Editing an antibody Fv against bacterial arsenate reductase

The binder covered a small surface of arsenate reductase, made up of an acidic loop and the helices on either side of it. Nothing here was measured: all structures and binding verdicts came from computation.

Target sequence: MAIEFWHNPRCSKSRQALALLQDAGAAVTVVEYLKTPPTQKRLKEVIALLGVEPREAMRTKDKLYRDLELDEVSHQALIKEMAENPILIERPIAISGEKAVIGRPPETVLALL

Starting Fv: VH: QVQLVQSGAEVKKPGASVKVSCKAFGYIDTSRALHWVRQAPGQGLEWVGWIIFDDGSTNYAQKFQGRVTMTRDTSISTAYMELSRLRSDDTAVYYCARNLRGVSGLAIWGQGTMVTVSS VL: DIQMTQSPSSVSASVGDRVTIACRASESISDRLNWYQQRPGKAPQLLIYAADKLHSGVPSRFSGSGSGTDFTLTINSLQPEDFATYYCQQKYNMPRTFGGGTKLEIK

A model of the two together, with the target as the first chain:
Amino acid sequence: MAIEFWHNPRCSKSRQALALLQDAGAAVTVVEYLKTPPTQKRLKEVIALLGVEPREAMRTKDKLYRDLELDEVSHQALIKEMAENPILIERPIAISGEKAVIGRPPETVLALL
Amino acid sequence: QVQLVQSGAEVKKPGASVKVSCKAFGYIDTSRALHWVRQAPGQGLEWVGWIIFDDGSTNYAQKFQGRVTMTRDTSISTAYMELSRLRSDDTAVYYCARNLRGVSGLAIWGQGTMVTVSS
Amino acid sequence: DIQMTQSPSSVSASVGDRVTIACRASESISDRLNWYQQRPGKAPQLLIYAADKLHSGVPSRFSGSGSGTDFTLTINSLQPEDFATYYCQQKYNMPRTFGGGTKLEIK
Repeated sequence: MAIEFWHNPRCSKSRQALALLQDAGAAVTVVEYLKTPPTQKRLKEVIALLGVEPREAMRTKDKLYRDLELDEVSHQALIKEMAENPILIERPIAISGEKAVIGRPPETVLALL
Repeated sequence: QVQLVQSGAEVKKPGASVKVSCKAFGYIDTSRALHWVRQAPGQGLEWVGWIIFDDGSTNYAQKFQGRVTMTRDTSISTAYMELSRLRSDDTAVYYCARNLRGVSGLAIWGQGTMVTVSS
Repeated sequence: DIQMTQSPSSVSASVGDRVTIACRASESISDRLNWYQQRPGKAPQLLIYAADKLHSGVPSRFSGSGSGTDFTLTINSLQPEDFATYYCQQKYNMPRTFGGGTKLEIK
């Protein structure tokens, strides 16, 4: 089963995590989530696989996060905002079957192997 | 036009509890926090905490943790703040207030509810 | 908790004057600073959010500036309705905290 990898090529941790999976011989399907944003439905699924609250899957230090006042909104609204503003999604995210991890640090993605 | 309308003044004895209501009229974004802020007579403003209508989640200032409970009834667009084990220094006007998406400040305020704690 | 210190605690001024009010945060809060006006017996009203953004319906004689730890509210050409108490508030961290207020009185 190929690993679905939510990649930002401008992010060093995203590049490092991808390289770790590829060097280990994993079959990887790269998703550039900034170009092809996930749906709200897909975000809900992936966050459930991560086993975290929606805010833990976000870049909370991003200026847009502060400008939208997202520290004071519901989980439903956070998912909607991530779908509408995919820059808010923490990266990289690696998904294999029923497991998902955030690659921070990048080595965390190796748990999917 | 959004309005927040609060319940009337309360007089309580030390050790009692008080429950203040805040009813929203007009469209509100129920995914965003409604805040409670108090002001003792002649004093400044003090943040008590917030509640979100959609999921009932709360955040309380540490000073009030264990004594404050915020709830809501979504069917009547009403938030509540209950403060227990009242002391004389809880005497204050209690405001509900909220921000709007893209506005970081509290743009809409209720009229305030005076709570007097005296023996 | 982030402490917000306002100065002066009170100021006397005349209609037409220019008034500045300072607010200092105990640590950097970026631009996450709001200003409120409170007239006697009334609820506070938002004047400025995000340090320098004028809220809808607020007269242009009000302006805010600053970032980090040091912020100012300026009222140009003071009007009779501007005699009130002014509060700053940080929205950078929980708990939200307010300055102690600056009472602006007619001279």

Residues were numbered sequentially along each chain, not by an antibody scheme. Binder residues are marked VH or VL, and unmarked residues belong to the target.

In the starting model, VH Ser31 and VH Ala33 made backbone-to-backbone hydrogen bonds with target Ser74 and Glu72, respectively. VL Lys91 and VL Arg96 paired with the loop's acids, while VH Arg101 reached Glu81. Each round edited the best design so far, called the parent sequence.

1. VH A33I and VL R32Q made the Fv far less likely to bind, by the model. VH Ala33 had sat against the Glu72 backbone, and VL Arg32 had formed a salt bridge with Glu69 and a hydrogen bond to the Arg66 backbone. The edited Fv could not be placed reliably on the target, so crowding by isoleucine and loss of charge were only possible explanations. Neither edit was kept.

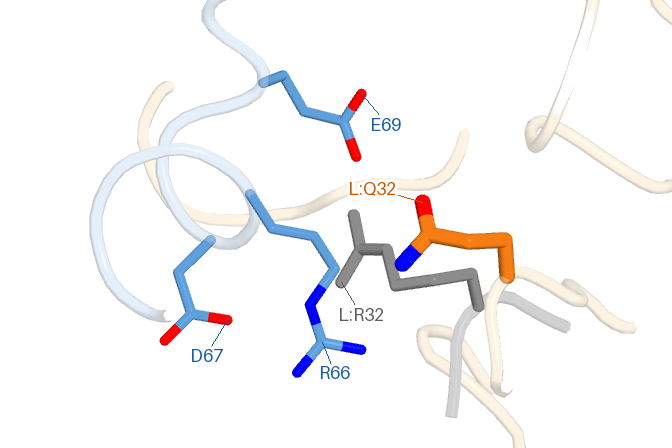
VL R32Q near target Arg66, Asp67 and Glu69, with the old side chain gray, the new one orange and target residues blue. In every panel, a dashed line is a polar contact in that particular model; the text follows the consensus of the predictions, so the two can differ.

2. VH I28T with VH N99R was expected to make little difference. VH position 28 had no lasting contact either way. VH Arg99 gained a salt bridge with Glu69, which asparagine had only grazed, but other contacts came and went, including the loss of bridges to Glu81 and Asp71. These changes may have cancelled out, and the parent sequence stood.

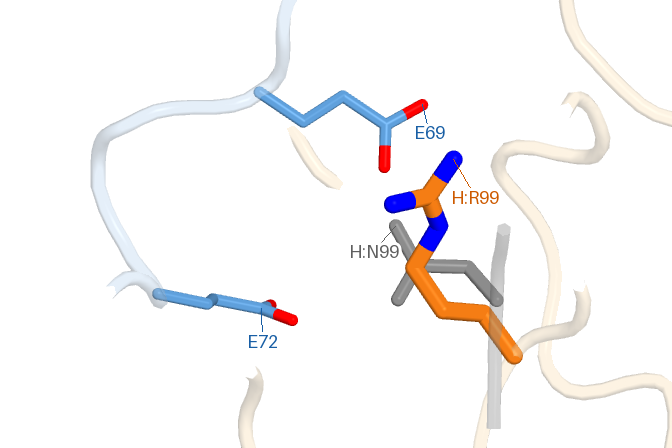
VH N99R beside target Glu69 and Glu72.

3. VH D55Q and VL K91R were expected to help, and both entered the parent sequence. Where aspartate had hardly reached, VH Gln55 rested against Ser74 and His75 and hydrogen-bonded to the His75 backbone. Its neighbor VH Asp54 gained a hydrogen bond to Ser74. VL Arg91 retained lysine's salt bridges with Glu69, Asp71 and Glu72. The new contacts suggested a benefit from the longer, neutral glutamine, though the edits were not separated.

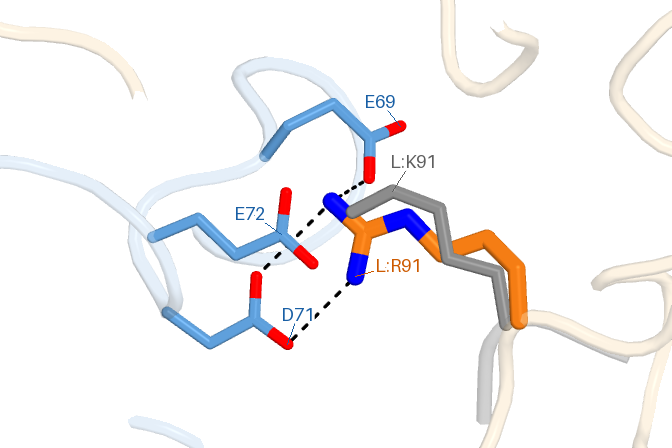
VL K91R among target Glu69, Asp71 and Glu72.

4. VH R32T plus VH R101H was expected to hurt badly and was dropped. VH Arg32 had hydrogen-bonded to the backbone of Leu68 and Glu69 and lain against Val73, whereas threonine only skimmed the loop. VH His101 lost arginine's contact with Leu68 and its bridge to Glu81. Both replacements were probably too short.

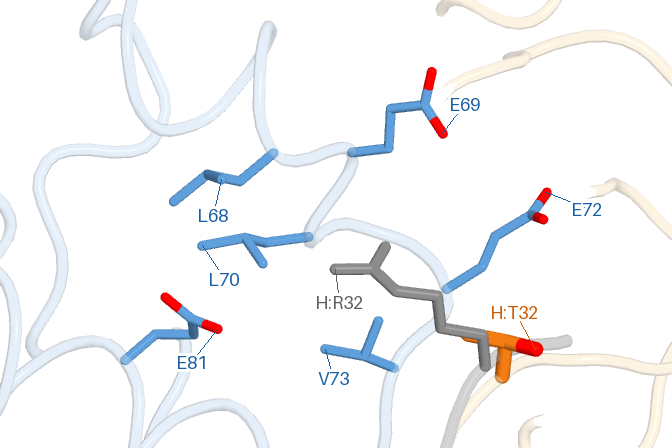
VH R32T with target Leu68, Glu69, Val73 and Glu81.

5. With VH R32L and VL R91K, the model judged binding much less likely, and the parent sequence was retained. Leucine's side chain could not donate the hydrogen bonds that VH Arg32 had made. VL Lys91 still bridged Glu69 and Glu72 but missed Asp71. Since lysine had served in the starting Fv, the VH edit seemed the likelier cause.

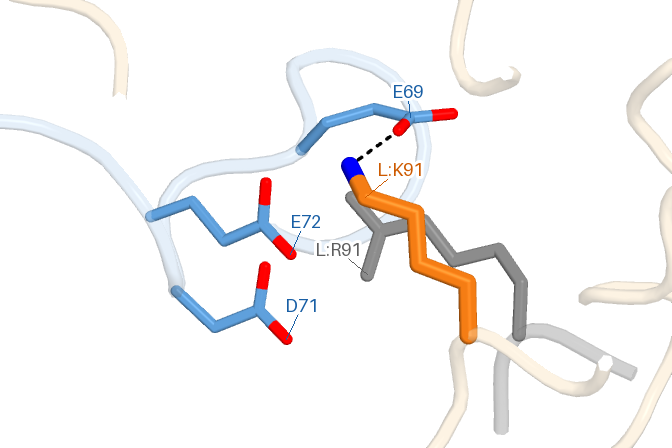
VL R91K facing target Glu69, Asp71 and Glu72.

6. VH D54T and VH V103N were expected to hurt, so neither was carried forward. VH Thr54 lost aspartate's hydrogen bond to Ser74, perhaps because a carboxylate was the better acceptor. VH position 103 traded a faint contact with Glu69 for one with Asp67. VL Arg32 also lost its Glu69 bridge, and new bridges elsewhere evidently did not compensate.

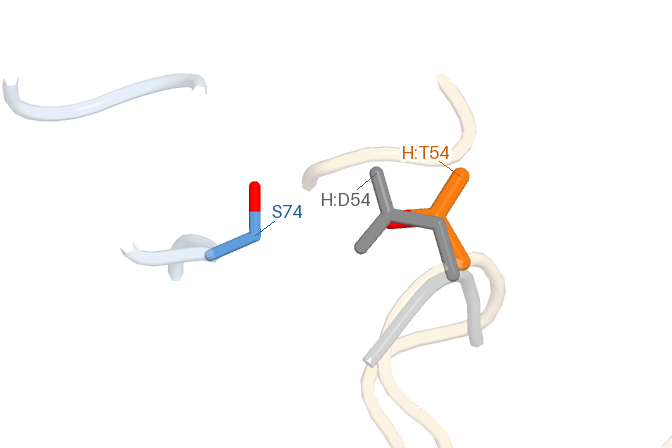
VH D54T next to target Ser74.

7. VH R32Q combined with VH G102R lowered the modelled likelihood of binding and was discarded. Although glutamine can donate hydrogen bonds, VH Gln32 did not reproduce arginine's bonds to the target backbone, suggesting that reach or charge mattered. VH Arg102 settled against Leu68, which glycine had not reached, but VH Arg101 lost that same contact.

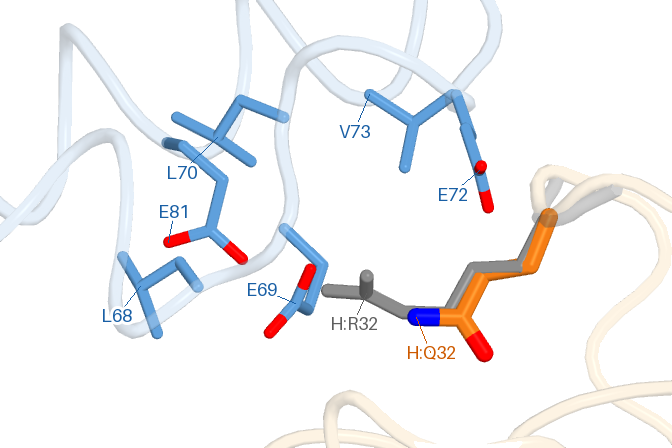
VH R32Q alongside target Leu68, Glu69, Glu72 and Val73.

8. VH S31T and VL M94Y made binding more likely, by the model, and were carried forward. VH Thr31 kept the backbone bond with Ser74 and added contact with Ala77, plausibly through its extra methyl group. VL Tyr94 hydrogen-bonded to Glu72, where methionine had simply leaned against it. Either edit could have supplied the gain.

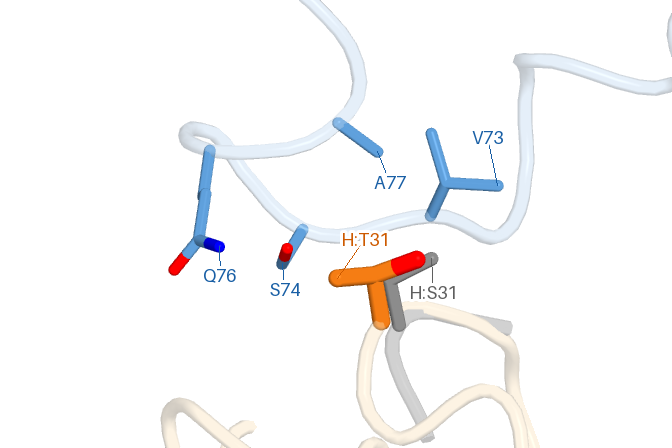
VH S31T near target Val73, Ser74, Gln76 and Ala77.

9. VH T31Q and the reversion VL Y94M were expected to hurt, leaving the parent sequence in place. VH Gln31 preserved threonine's contacts with Ser74 and Ala77, while VL Met94 gave up the Glu72 hydrogen bond. That was the visible loss, although the more flexible glutamine might also have carried a cost.

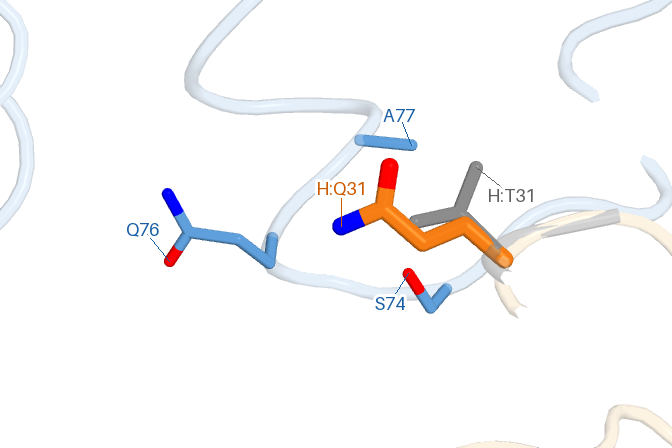
VH T31Q with target Ser74, Gln76 and Ala77.

10. An Fv carrying VH R32K and VH R101E was less likely to bind, by the model, and was set aside. Lysine kept the charge of VH Arg32 but lost its bonds to the target backbone, hinting that the broad guanidinium group mattered. VH Glu101 lost both Leu68 and Glu81, as might be expected when an acid replaces the partner of another acid.

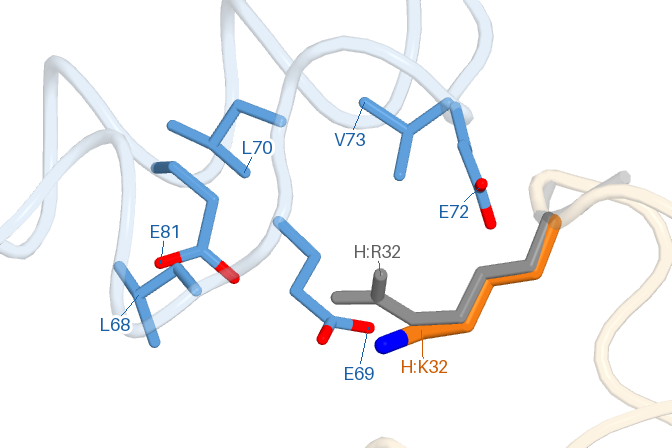
VH R32K near target Leu68, Glu69, Val73 and Glu81.

11. VH T31Q paired with VH Q55D was expected to hurt severely and was not kept. VH Gln31 again held Ser74 and Ala77, but VH Asp55 lost close contact with Ser74 and the bond to the His75 backbone. Read alongside round 3, this suggested a preference for glutamine at VH position 55, without clearing VH T31Q.

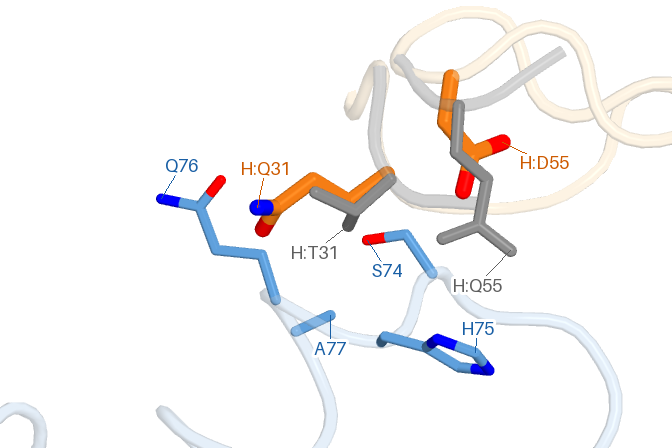
VH T31Q and VH Q55D around target Ser74, His75, Gln76 and Ala77.

12. After VH W50I and VL R91Y, binding was far less likely in the model, and the parent sequence stayed. VH Trp50 had covered and hydrogen-bonded Glu72, and isoleucine did neither. VL Tyr91 forfeited arginine's salt bridges, and VL Tyr94 also lost its Glu72 bond. The loop's acids were probably left short of partners.

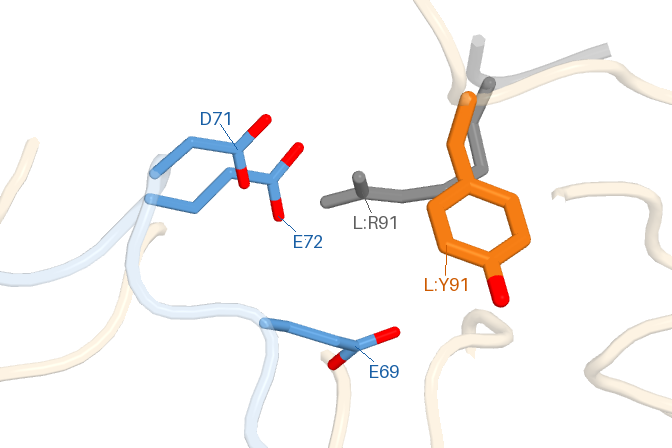
VL R91Y beside target Glu69, Asp71 and Glu72.

13. VH V103I and VL Y94E left the predicted chance of binding about the same and were not adopted. VH Ile103, like valine, only brushed Glu69. VL Glu94 replaced a hydrogen bond to Glu72 with a nearby like charge, which should have been unfavorable. The contacts did not clearly explain this tolerance, but tyrosine appeared dispensable.

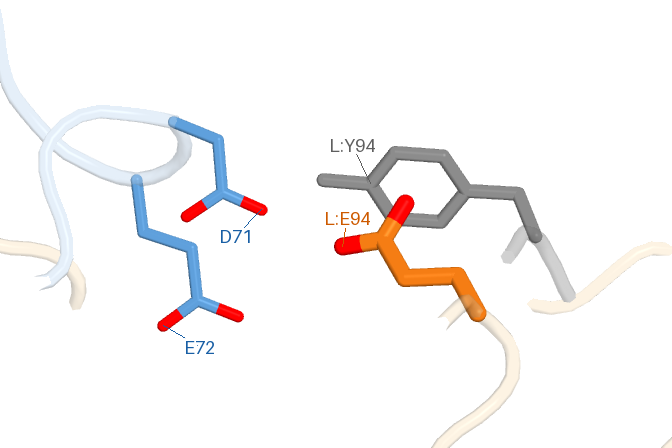
VL Y94E next to target Asp71 and Glu72.

14. VH R101Q with VL Y94W was expected to hurt, and both edits were dropped. VL Trp94 lay against Asp71 and Glu72 and hydrogen-bonded to the former instead of the latter. VH Gln101 lost Leu68 and Glu81, as histidine and glutamate had, making the missing arginine the more plausible cause.

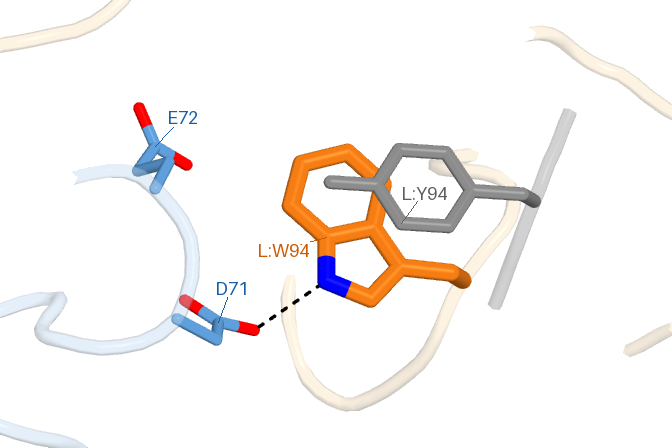
VL Y94W with target Asp71 and Glu72.

15. VH H35Y and VH N99D gave an Fv more likely to bind, by the model, which became the parent sequence. VH Tyr35 hydrogen-bonded to Glu72 as histidine had, and also pressed against it. VH Asp99, like asparagine, scarcely met Glu69. Elsewhere, VL Asp31 gained a bridge to Lys63 and VL Arg96 lost one to Asp71. A closer fit around Glu72 was a plausible explanation, though neither edit was tested alone.

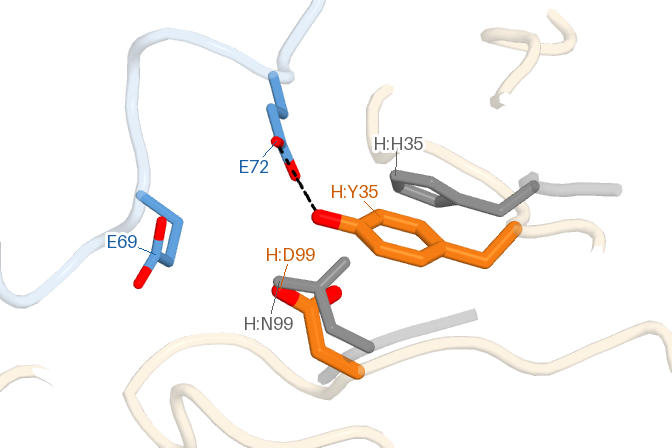
VH H35Y and VH N99D near target Glu69 and Glu72.

16. VH Q55T and VL D31T were expected to hurt and were left out. The shorter VH Thr55 lost His75 and only grazed Ser74. VL Thr31 removed a like charge near Asp67 but also gave up the Lys63 salt bridge. Either loss could have contributed.

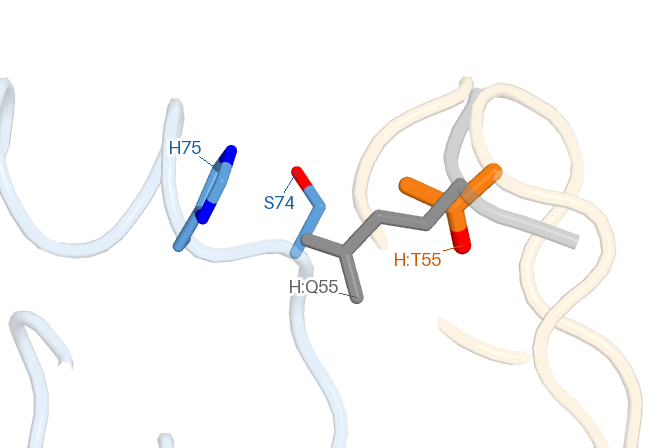
VH Q55T beside target Ser74 and His75.

The best design overall came from round 15 and carried VH S31T, H35Y, D55Q and N99D with VL K91R and M94Y. Its interface was predicted with confidence, and by the model it was far more likely to bind than the starting Fv.

Final Fv: VH: QVQLVQSGAEVKKPGASVKVSCKAFGYIDTTRALYWVRQAPGQGLEWVGWIIFDQGSTNYAQKFQGRVTMTRDTSISTAYMELSRLRSDDTAVYYCARDLRGVSGLAIWGQGTMVTVSS VL: DIQMTQSPSSVSASVGDRVTIACRASESISDRLNWYQQRPGKAPQLLIYAADKLHSGVPSRFSGSGSGTDFTLTINSLQPEDFATYYCQQRYNYPRTFGGGTKLEIK

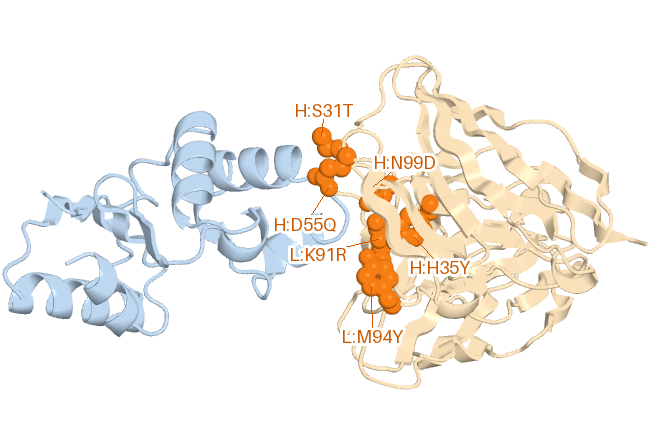
The whole final complex, with the target pale blue, the binder pale orange and side chains that differ from the start as orange spheres.

The predictions favored a binder that surrounded the acidic loop with positive charges and hydrogen-bond donors. VL Arg32, VL Arg91 and VL Arg96 supplied the charge, while the polar aromatics VH Tyr35 and VH Trp50 enclosed Glu72. VL Tyr94 joined them, although that position seemed more tolerant.

Along the target backbone, the favored designs kept a small residue at VH 33, threonine at VH 31 and arginine at VH 32. At the edges, they used VH Asp54 to accept a bond from Ser74, VH Gln55 to reach His75, and VH Arg101 to span Leu68 and Glu81.

Because edits came in pairs, these preferences remained inferences. The predictions argued against replacing VH Arg32, even with lysine, replacing VH Arg101, shortening VH Gln55, or removing VH Trp50 and VL Arg91 together. Extra arginines at VH 99 or VH 102 brought no predicted gain in the pairs tried, so placement appeared to matter more than total positive charge.